# Design review: an antibody Fv against PqqA binding protein

The target is PqqA binding protein from Gammaproteobacteria: MIENHHIINIAPLHRFQWEEAQQCFVILYPEGMVQLNPTAGEILRRCDGQRCVTDIVRDLQNTFPEGGNAIAADVSDFLEAAQEHGWISIK

The starting Fv, with heavy (HC) and light (LC) chains each numbered sequentially: VH: EVQLQQSGAELVRPGALVKLSCKASGFTFTIYSTHWVKQRPEQGLEWIGWIRLRPSTLIYDPRFRGKASITADTSSNTAYLQLSSLTSEDAAVYYCATLIIYGETLDYYWGQGTTLTVSA VL: DIQMTQSPSSLFASLGGKVTITCKASQDIHDLLAWFQHKPGKGPRLLIHYADELAPGIPSRFSGSGSGRDYSFSISNLEPEDIATYYCLQALNAHTFGGGTKLEIK

In silico complex, binder last:
């Protein structure tokens, strides 16, 4: 379970980057490439091994004020899925 | 310990169908991929395709579409490679493999190979 | 489909020497390129992934470089156990091996 105080990083052997040809963020891993929707990309670009979940949510609320209170739930749901896929690790 | 145990050698006739198996142990079968590779003496290696169950992924090399069918059974932790309409070009050694990532390291684990002979 | 053109198809080299093998992809593969060593009767051995990162336990005399469509692999200080066939593999889409390079050492 990912909790608000957990510091989130991109998992080892995974690379997060912008892909100009696809006009989206991607995760590269040894067996391929995953294209990310815009919400996933914005969350993952903040998974820097320094921000905890609370910091990620706060940064997103500041950057996308139209998201309001829904951002926290969206971040929580996404991070649980990302951990299940092995894209992120808890520091 | 990570192991991939492949089914035994097969001798089949042209035009037949064969189903090869790869039984996994020592790792979580559903979250790691199973790859199939064809090796012919002097012709080299060909990657046939791979399957992962969570998240669901099934990818074939286009040269094997219509020839190969990859499936998996979570109840037995076994992946399968089915080859149809066999010809002499299908005679090869077939390997299964998985890529395991642990911490900051990774390695491929290979089955022992299954020899397929196609006889007239 | 991504084609991989590997050259040369065979090499003869001396112990202690250096060889270089190249692979060219038909499109940008974003460094998703691996190098494998294959000896008869065994499964392929991963040497390099992400174009230039050594796999665990692989000696530093193996190296890789390149980006985009153009990639190189080198073995320095050749040893007798390096006699093998070497393959590149693109891992961006449905994986594709290069044609292989058979290395002989005298």
């Amino acid at each position: 379970m990912i909790e608000n105080h957990h510091i989130i990083n991109i998992a080892p052997l995974h690379r997060f980057q912008w892909e100009e040809a696809q006009q989206c963020f991607v995760i590269l891993y040894p067996e391929g490439m995953v294209q990310l929707n815009p919400t996933a990309g914005e969350i993952l670009r903040r998974c820097d091994g320094q921000r905890c979940v609370t910091d990620i949510v706060r940064d997103l609320q500041n950057t996308f004020p139209e998201g309001g209170n829904a951002i926290a739930a969206d971040v929580s749901d996404f991070l649980e899925a990302a951990q299940e896929h092995g894209w992120i690790s808890i520091k | 310990e990570v192991q991939l145990q492949q089914s035994g050698a097969e001798l089949v006739r042209p035009g037949a169908l064969v189903k090869l198996s790869c039984k996994a142990s020592g790792f979580t079968f559903t979250i790691y991929s199973t790859h199939w590779v064809k090796q012919r003496p002097e012709q080299g290696l060909e990657w046939i395709g791979w399957i992962r169950l969570r998240p669901s992924t099934l990818i074939y090399d286009p040269r094997f579409r219509g020839k190969a069918s990859i499936t998996a059974d979570t109840s037995s932790n076994t992946a399968y490679l089915q080859l149809s309409s066999l010809t002499s070009e299908d005679a090869a050694v077939y390997y299964c493999a998985t890529l395991i990532i642990y911490g900051e390291t990774l390695d491929y684990y290979w089955g022992q190979g299954t020899t397929l002979t196609v006889s007239a | 489909d991504i084609q991989m053109t590997q050259s040369p198809s065979s090499l003869f080299a001396s112990l202690g020497g250096k060889v270089t093998i190249t692979c060219k992809a038909s499109q940008d593969i974003h460094d998703l390129l691996a190098w494998f060593q294959h000896k008869p009767g065994k499964g392929p051995r991963l040497l390099i992934h992400y174009a230039d990162e050594l796999a665990p336990g692989i000696p530093s005399r193996f190296s890789g470089s390149g980006s985009g469509r153009d990639y190189s692999f080198s073995i320095s200080n050749l040893e007798p156990e390096d006699i093998a066939t070497y393959y590149c593999l693109q891992a961006l889409n449905a994986h594709t091996f290069g044609g292989g390079t058979k290395l002989e050492i005298k």

Every structure and binding outcome here is a computed prediction, and none has been measured.

## Around target Glu31, Gly32 and Met33

The first mutant pairs HC L99N with LC L32Y and is far inferior to the starting design by the score. Originally HC Leu99 rests against target Glu31, and LC Leu32 against target Gly32. The mutant cannot be placed reliably on the target, so its contacts are unknown. Lost nonpolar packing or crowding by the tyrosine ring could each be responsible.

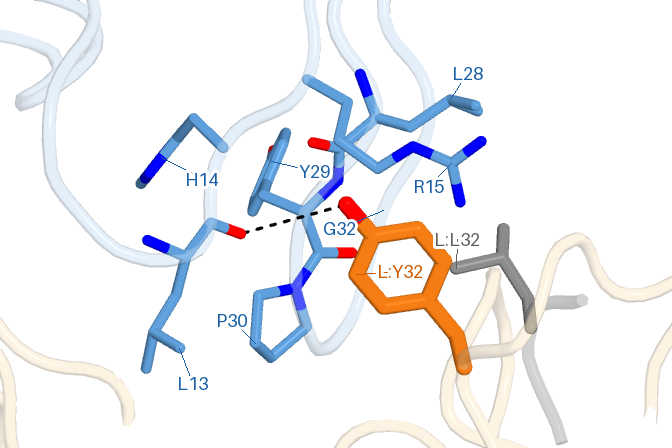
LC L32Y, with the old side chain in gray, the new one in orange, and target residues including Leu28, Tyr29 and Gly32 in blue. Throughout, dashed lines are the polar contacts of just the one model drawn; the text goes by what most predictions agree on, which may be fewer bonds.

With HC T105V and LC L92R, predicted binding is essentially unchanged, and the starting design remains the current lead. HC residue 105 only grazes target Leu13 in either form. LC Arg92 gives up the leucine's packing on target Met33 for glancing contact with target Gln22, Gly32 and Met33, which suggests that this packing is not critical.

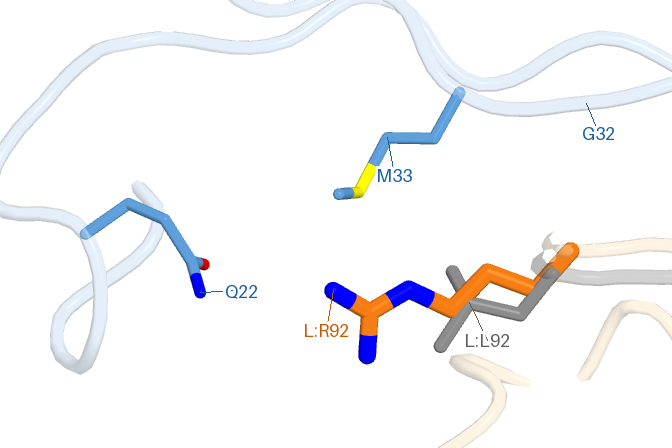
LC L92R beside target Gln22, Gly32 and Met33.

LC H30K outperforms the starting design in silico and becomes the current lead. The histidine hydrogen-bonds to target Glu19 and lies against target Leu28. The lysine forms a salt bridge with that glutamate and packs along target Glu19, Leu28 and Met33. It probably suits this mixed patch because its charged tip pairs with the acid while its methylene groups cover the hydrophobic neighbors.

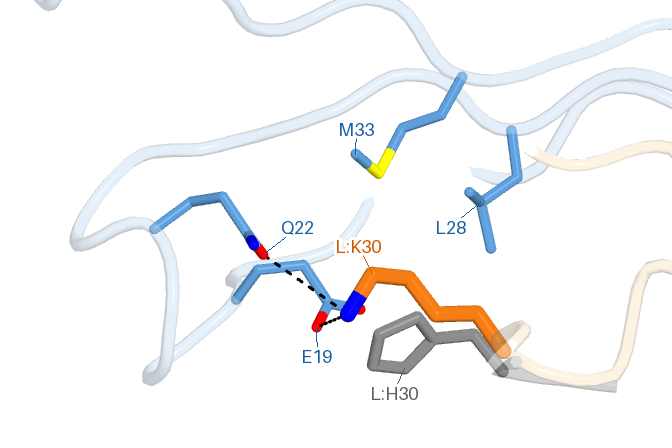
LC H30K among target Glu19, Gln22, Leu28 and Met33.

## CDR-H2 and CDR-L2

Combining HC R54K with LC Y50D sharply reduces predicted binding. In the current lead, HC Arg54 leans on target Glu84, while LC Tyr50 hydrogen-bonds to the backbone of target Leu13, Leu28 and Tyr29 and also packs against target Arg15. No dependable pose emerges for the mutant. Aspartate lacks the tyrosine's reach and ring, making it the likelier cause, though the edits are not separated.

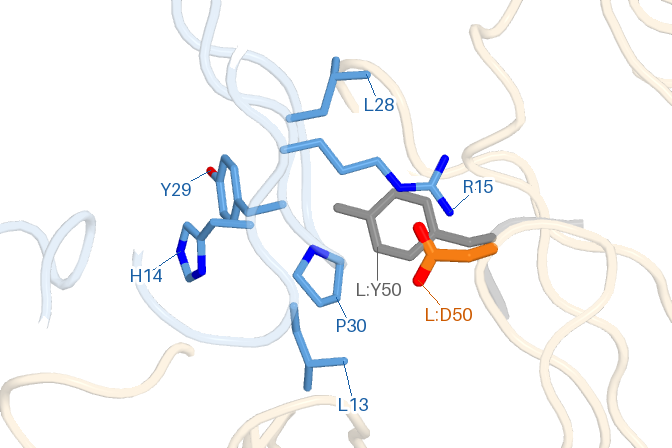
LC Y50D laid onto the earlier design's pose, with target Leu13, Arg15, Leu28 and Tyr29.

The mutant carrying HC R52L, G103A and T105R underperforms by a wide margin in silico. HC Arg52 makes a salt bridge with target Glu31, whereas leucine finds no lasting contact. HC residues 103 and 105 just brush target Pro12 and Leu13, respectively, before and after. The lost charge pair is the clearest change, but may not be the whole cause.

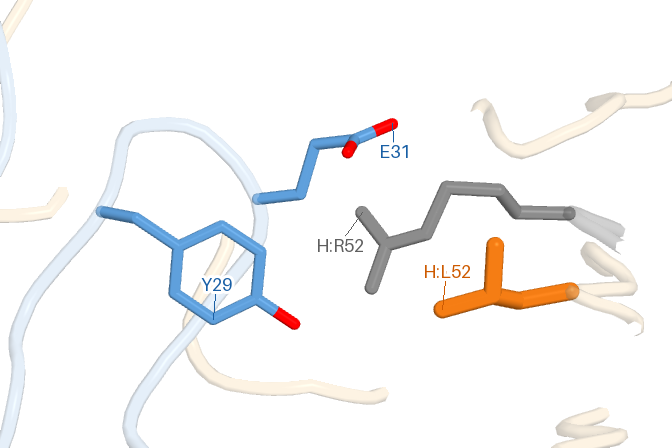
HC R52L near target Tyr29 and Glu31.

Under HC R54T and LC D31W, the modelled interface deteriorates severely. HC Thr54 still packs against target Glu84, and LC Trp31, like the aspartate, hardly meets target Arg15. LC Tyr50 even adds packing on target Pro30, so the contacts do not explain the result. Both edits do remove a charge near an opposite one on the target, possibly weakening longer-range attraction.

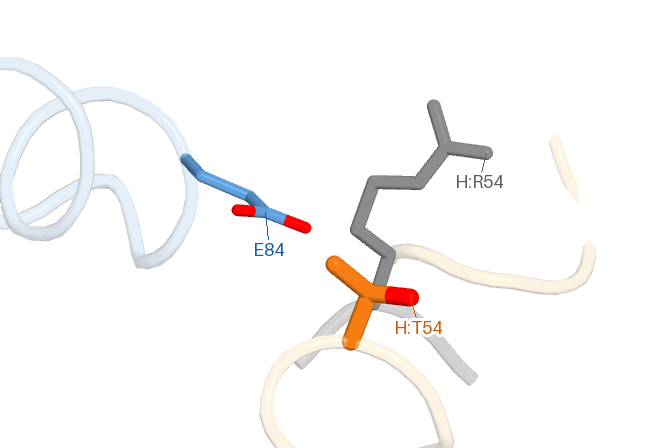
HC R54T next to target Glu84.

HC P55H, HC L106M and LC Y50I together are far inferior by the score. In the current lead, HC Pro55 sits against target His85 and HC Leu106 against target Leu13 and Pro30, but the mutant's placement is too uncertain to compare. Isoleucine cannot supply the side-chain hydrogen bonds of LC Tyr50. Both mutants that replace this tyrosine lack a reliable pose, which implicates it without isolating it.

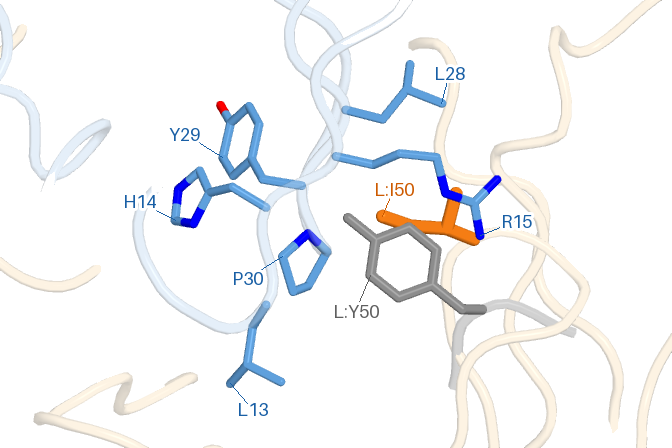
LC Y50I with target Leu13, Arg15, Leu28, Tyr29 and Pro30.

HC R52L on its own reduces predicted binding. The salt bridge to target Glu31 again disappears, and leucine offers nothing in exchange. The drop is smaller than when HC G103A and T105R accompany it, so one or both of those edits probably carry a cost too.

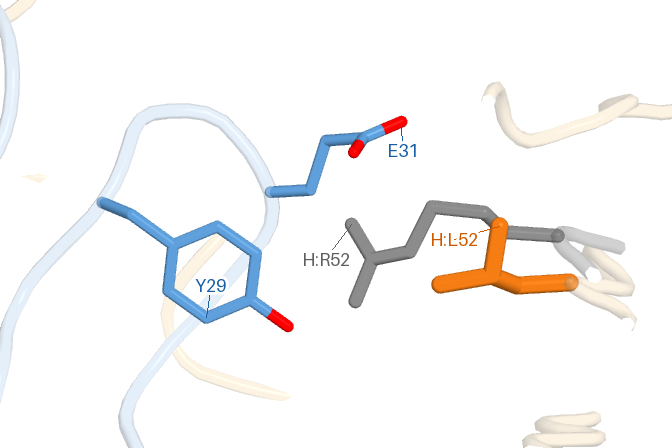
HC R52L as a single edit, with target Tyr29 and Glu31.

## The heavy-chain loops at target Leu13, Tyr29 and Glu31

With HC P55G, T105S and L106A, the modelled interface improves, and all three edits join LC H30K in the current lead. HC Gly55 only skims target His85, HC Ala106 gives up the leucine's packing on target Leu13 and Pro30, and HC residue 105 stays marginal. Packing appears elsewhere: HC Trp50 on target Tyr29, HC Arg54 on target His85, and LC framework residue His49 on target Leu13. Smaller residues may let their neighbors settle closer, though no single edit can be credited.

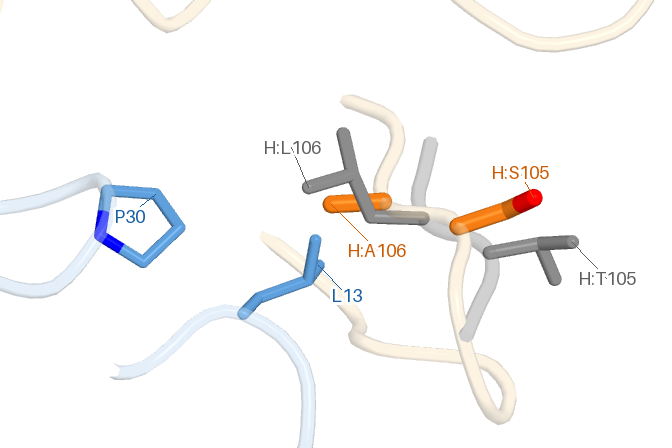
HC L106A and T105S beside target Leu13 and Pro30.

A mutant with HC S33Y, HC G55P and LC A91L heavily underperforms the current lead in silico. HC Tyr33 loses the serine's hydrogen bond to target Glu31. LC Leu91 still packs on that glutamate but lacks the alanine's backbone hydrogen bond with target Gly32, while HC Pro55 regains target His85. Target Glu31 acquires a hydrogen bond from HC Tyr108, yet loses packing from HC His35 and its salt bridge with HC Arg52. Added bulk seems to disrupt a closely fitted site.

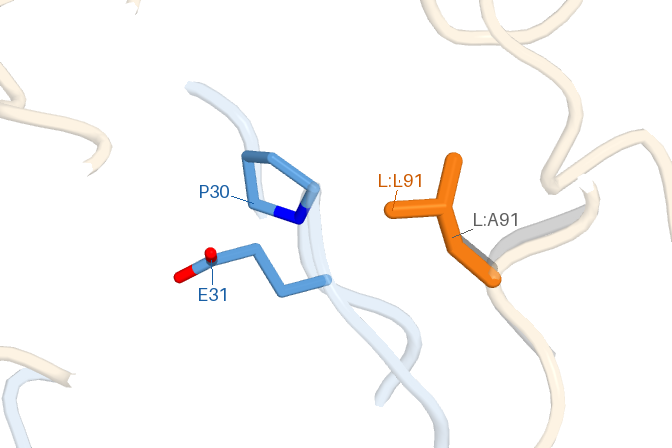
LC A91L against target Pro30 and Glu31.

Predicted binding falls steeply with HC L99R and E104L, and no trustworthy pose is found. In the current lead, HC Leu99 packs against target Pro30 and Glu31, while HC Glu104 lies at the fringe of target Pro12 and Leu13. Arginine might seem a natural partner for the target glutamate, but both polar replacements of HC Leu99 occur in mutants that fare badly. A nonpolar fit may matter more here, although each comes with a second edit.

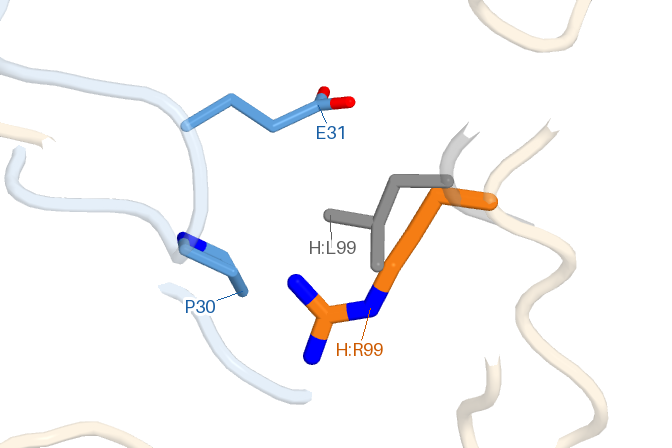
HC L99R with target Pro30 and Glu31.

The pair HC T57I and S105V is superior by the score and is carried into the current lead. HC Ile57 lightly touches target Tyr29, where threonine has no stable contact, and HC Val105 grazes target Leu13 as serine does. The salt bridge from HC Arg52 to target Glu31 is lost, so it appears dispensable in this setting. These contacts do not readily explain the gain. Extra nonpolar surface at the rim may help, though HC Val105 brings no evident benefit in its earlier pairing with LC L92R.

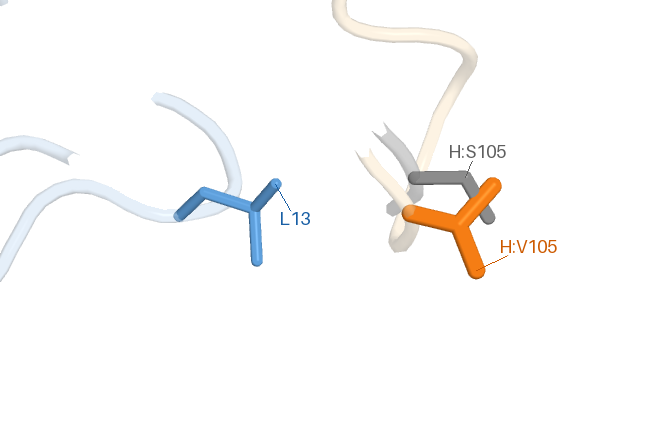
HC S105V near target Leu13.

## The helix at target Gln83 to His85

HC R54F with G103Y makes the modelled interface deteriorate greatly. HC Arg54 now hydrogen-bonds to the backbone of target Gln83 and Glu84 and packs on target Glu84 and His85; phenylalanine keeps only the packing. HC Tyr103, like glycine, scarcely reaches target Pro12. Packing of HC Trp50 on target Tyr29 and LC His49 on target Leu13 also vanishes, suggesting a wider shift.

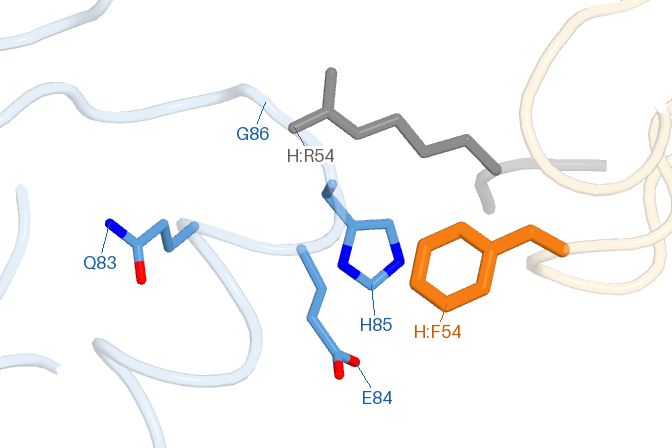
HC R54F beside target Gln83, Glu84, His85 and Gly86.

The single edit HC R54I underperforms in silico. Isoleucine preserves packing on target Glu84 and His85 but loses the backbone hydrogen bonds. Carbonyls exposed at the end of a helix suit a long, positive donor, which plausibly explains the arginine's advantage. Threonine lacks its reach and phenylalanine its polarity, while lysine cannot be judged apart from LC Y50D.

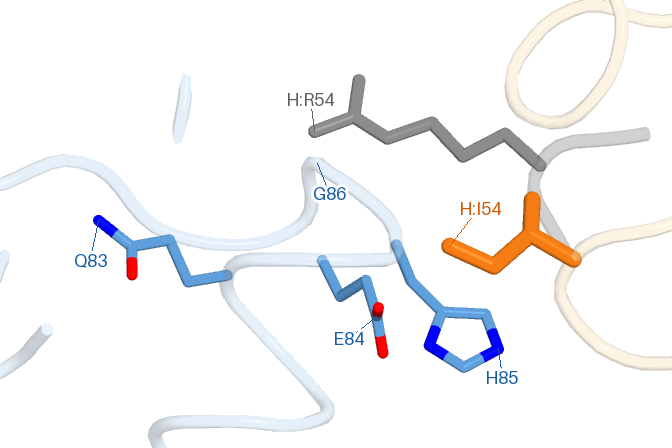
HC R54I with target Gln83 through Gly86.

## CDR-L1 and neighboring contacts

When HC R54V accompanies LC L32R, predicted binding is greatly reduced. Valine likewise keeps the packing on the helix without the hydrogen bonds. LC Arg32 trades the leucine's contact with target Gly32 for packing on target Leu28 and hydrogen bonds to the backbone of target Leu28 and Tyr29, but brings its positive charge close to target Arg15. LC Tyr50 stops packing on that arginine, and LC Lys30 loses a hydrogen bond to target Gln22. Repulsion may compound the loss at the helix.

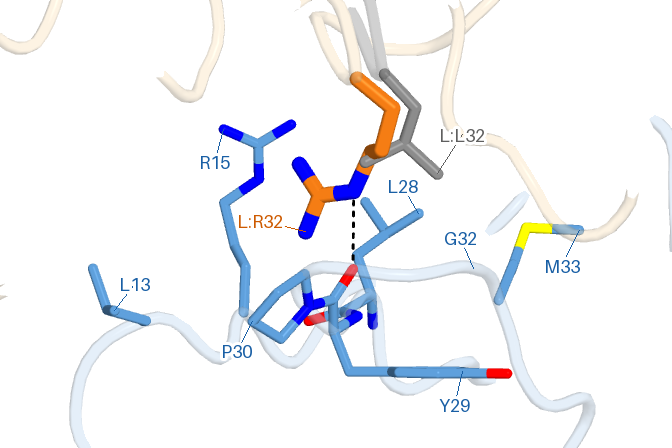
LC L32R among target Arg15, Leu28, Tyr29 and Gly32.

The LC mutant D31N, L32F and H49M is markedly inferior by the score. LC Asn31 loses a faint contact with target Arg15, LC Phe32 packs on target Leu28 instead of Gly32, and LC Met49 leaves target Leu13 and merely brushes target Pro30. LC Lys30 also loses its hydrogen bond to target Gln22 and its packing on target Leu28 and Met33. The new ring may displace the lysine, though any of the edits could contribute.

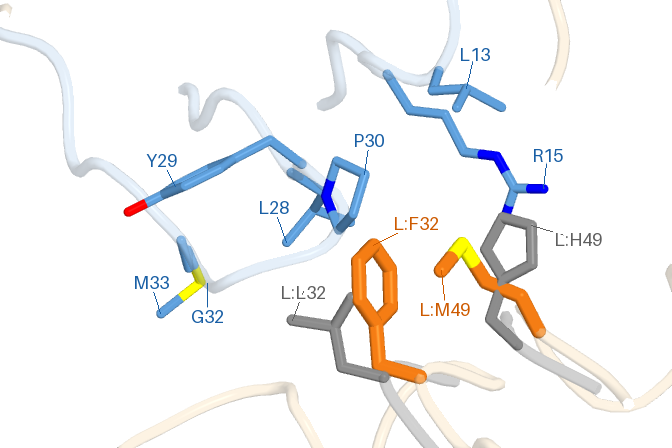
LC L32F and H49M with target Leu13, Leu28, Pro30, Gly32 and Met33.

HC Y108T leaves predicted binding about level and is not kept. The tyrosine only grazes target Glu31 and threonine makes no persistent contact, so the ring appears to contribute little.

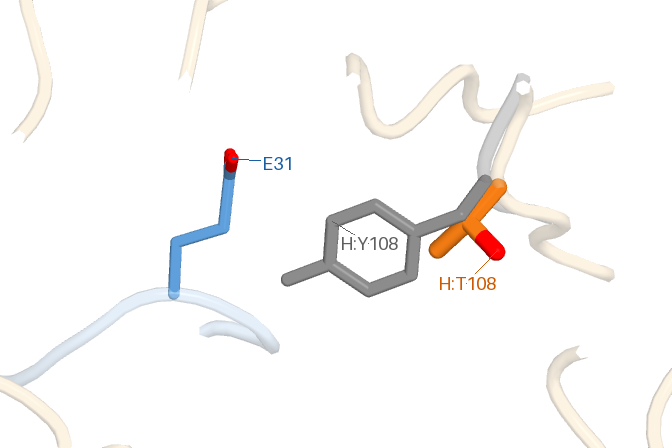
HC Y108T near target Glu31.

## The whole interface

The best design carries LC H30K with HC P55G, T57I, T105V and L106A. It far outperforms the starting Fv in silico, and its interface is predicted with confidence.

Its sequence: VH: EVQLQQSGAELVRPGALVKLSCKASGFTFTIYSTHWVKQRPEQGLEWIGWIRLRGSILIYDPRFRGKASITADTSSNTAYLQLSSLTSEDAAVYYCATLIIYGEVADYYWGQGTTLTVSA VL: DIQMTQSPSSLFASLGGKVTITCKASQDIKDLLAWFQHKPGKGPRLLIHYADELAPGIPSRFSGSGSGRDYSFSISNLEPEDIATYYCLQALNAHTFGGGTKLEIK

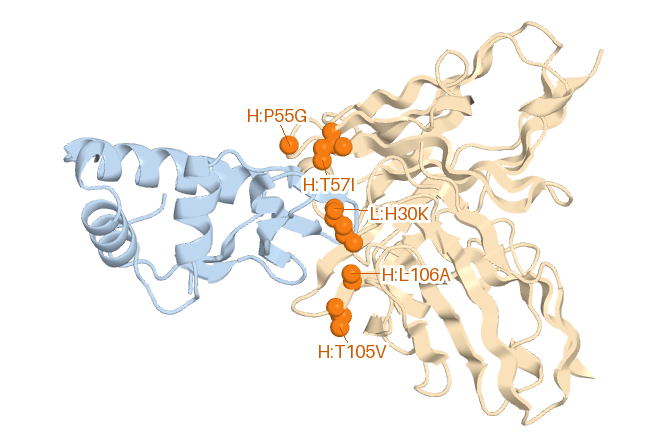
The final complex, with the target in pale blue, the binder in pale orange and side chains that differ from the start as orange spheres.

The predictions favor a snug site around target Glu31, with hydrogen bonds from HC Ser33, HC His35 and LC His95, and packing from HC Trp50, HC Leu99 and a small LC Ala91. Beside it, they favor tyrosine at LC 50 to reach the target backbone, and leucine at LC 32 over target Gly32. The final model also retains LC Glu53 paired with target Arg15 and HC Ile101 on target Leu13, though neither is tested by an edit.

Single edits give the firmest guidance. Lysine is preferred to histidine at LC 30, facing target Glu19, and arginine to isoleucine at HC 54, at the helix end. Arginine is also preferred to leucine at HC 52, although its salt bridge does not persist. Small residues at HC 55 and 106, and branched nonpolar ones at HC 57 and 105, are supported only in combination.

On the evidence of combined edits, the predictions disfavor added bulk around target Glu31, polar residues at HC 99, replacement of LC Tyr50, and an aromatic or positive side chain at LC 32.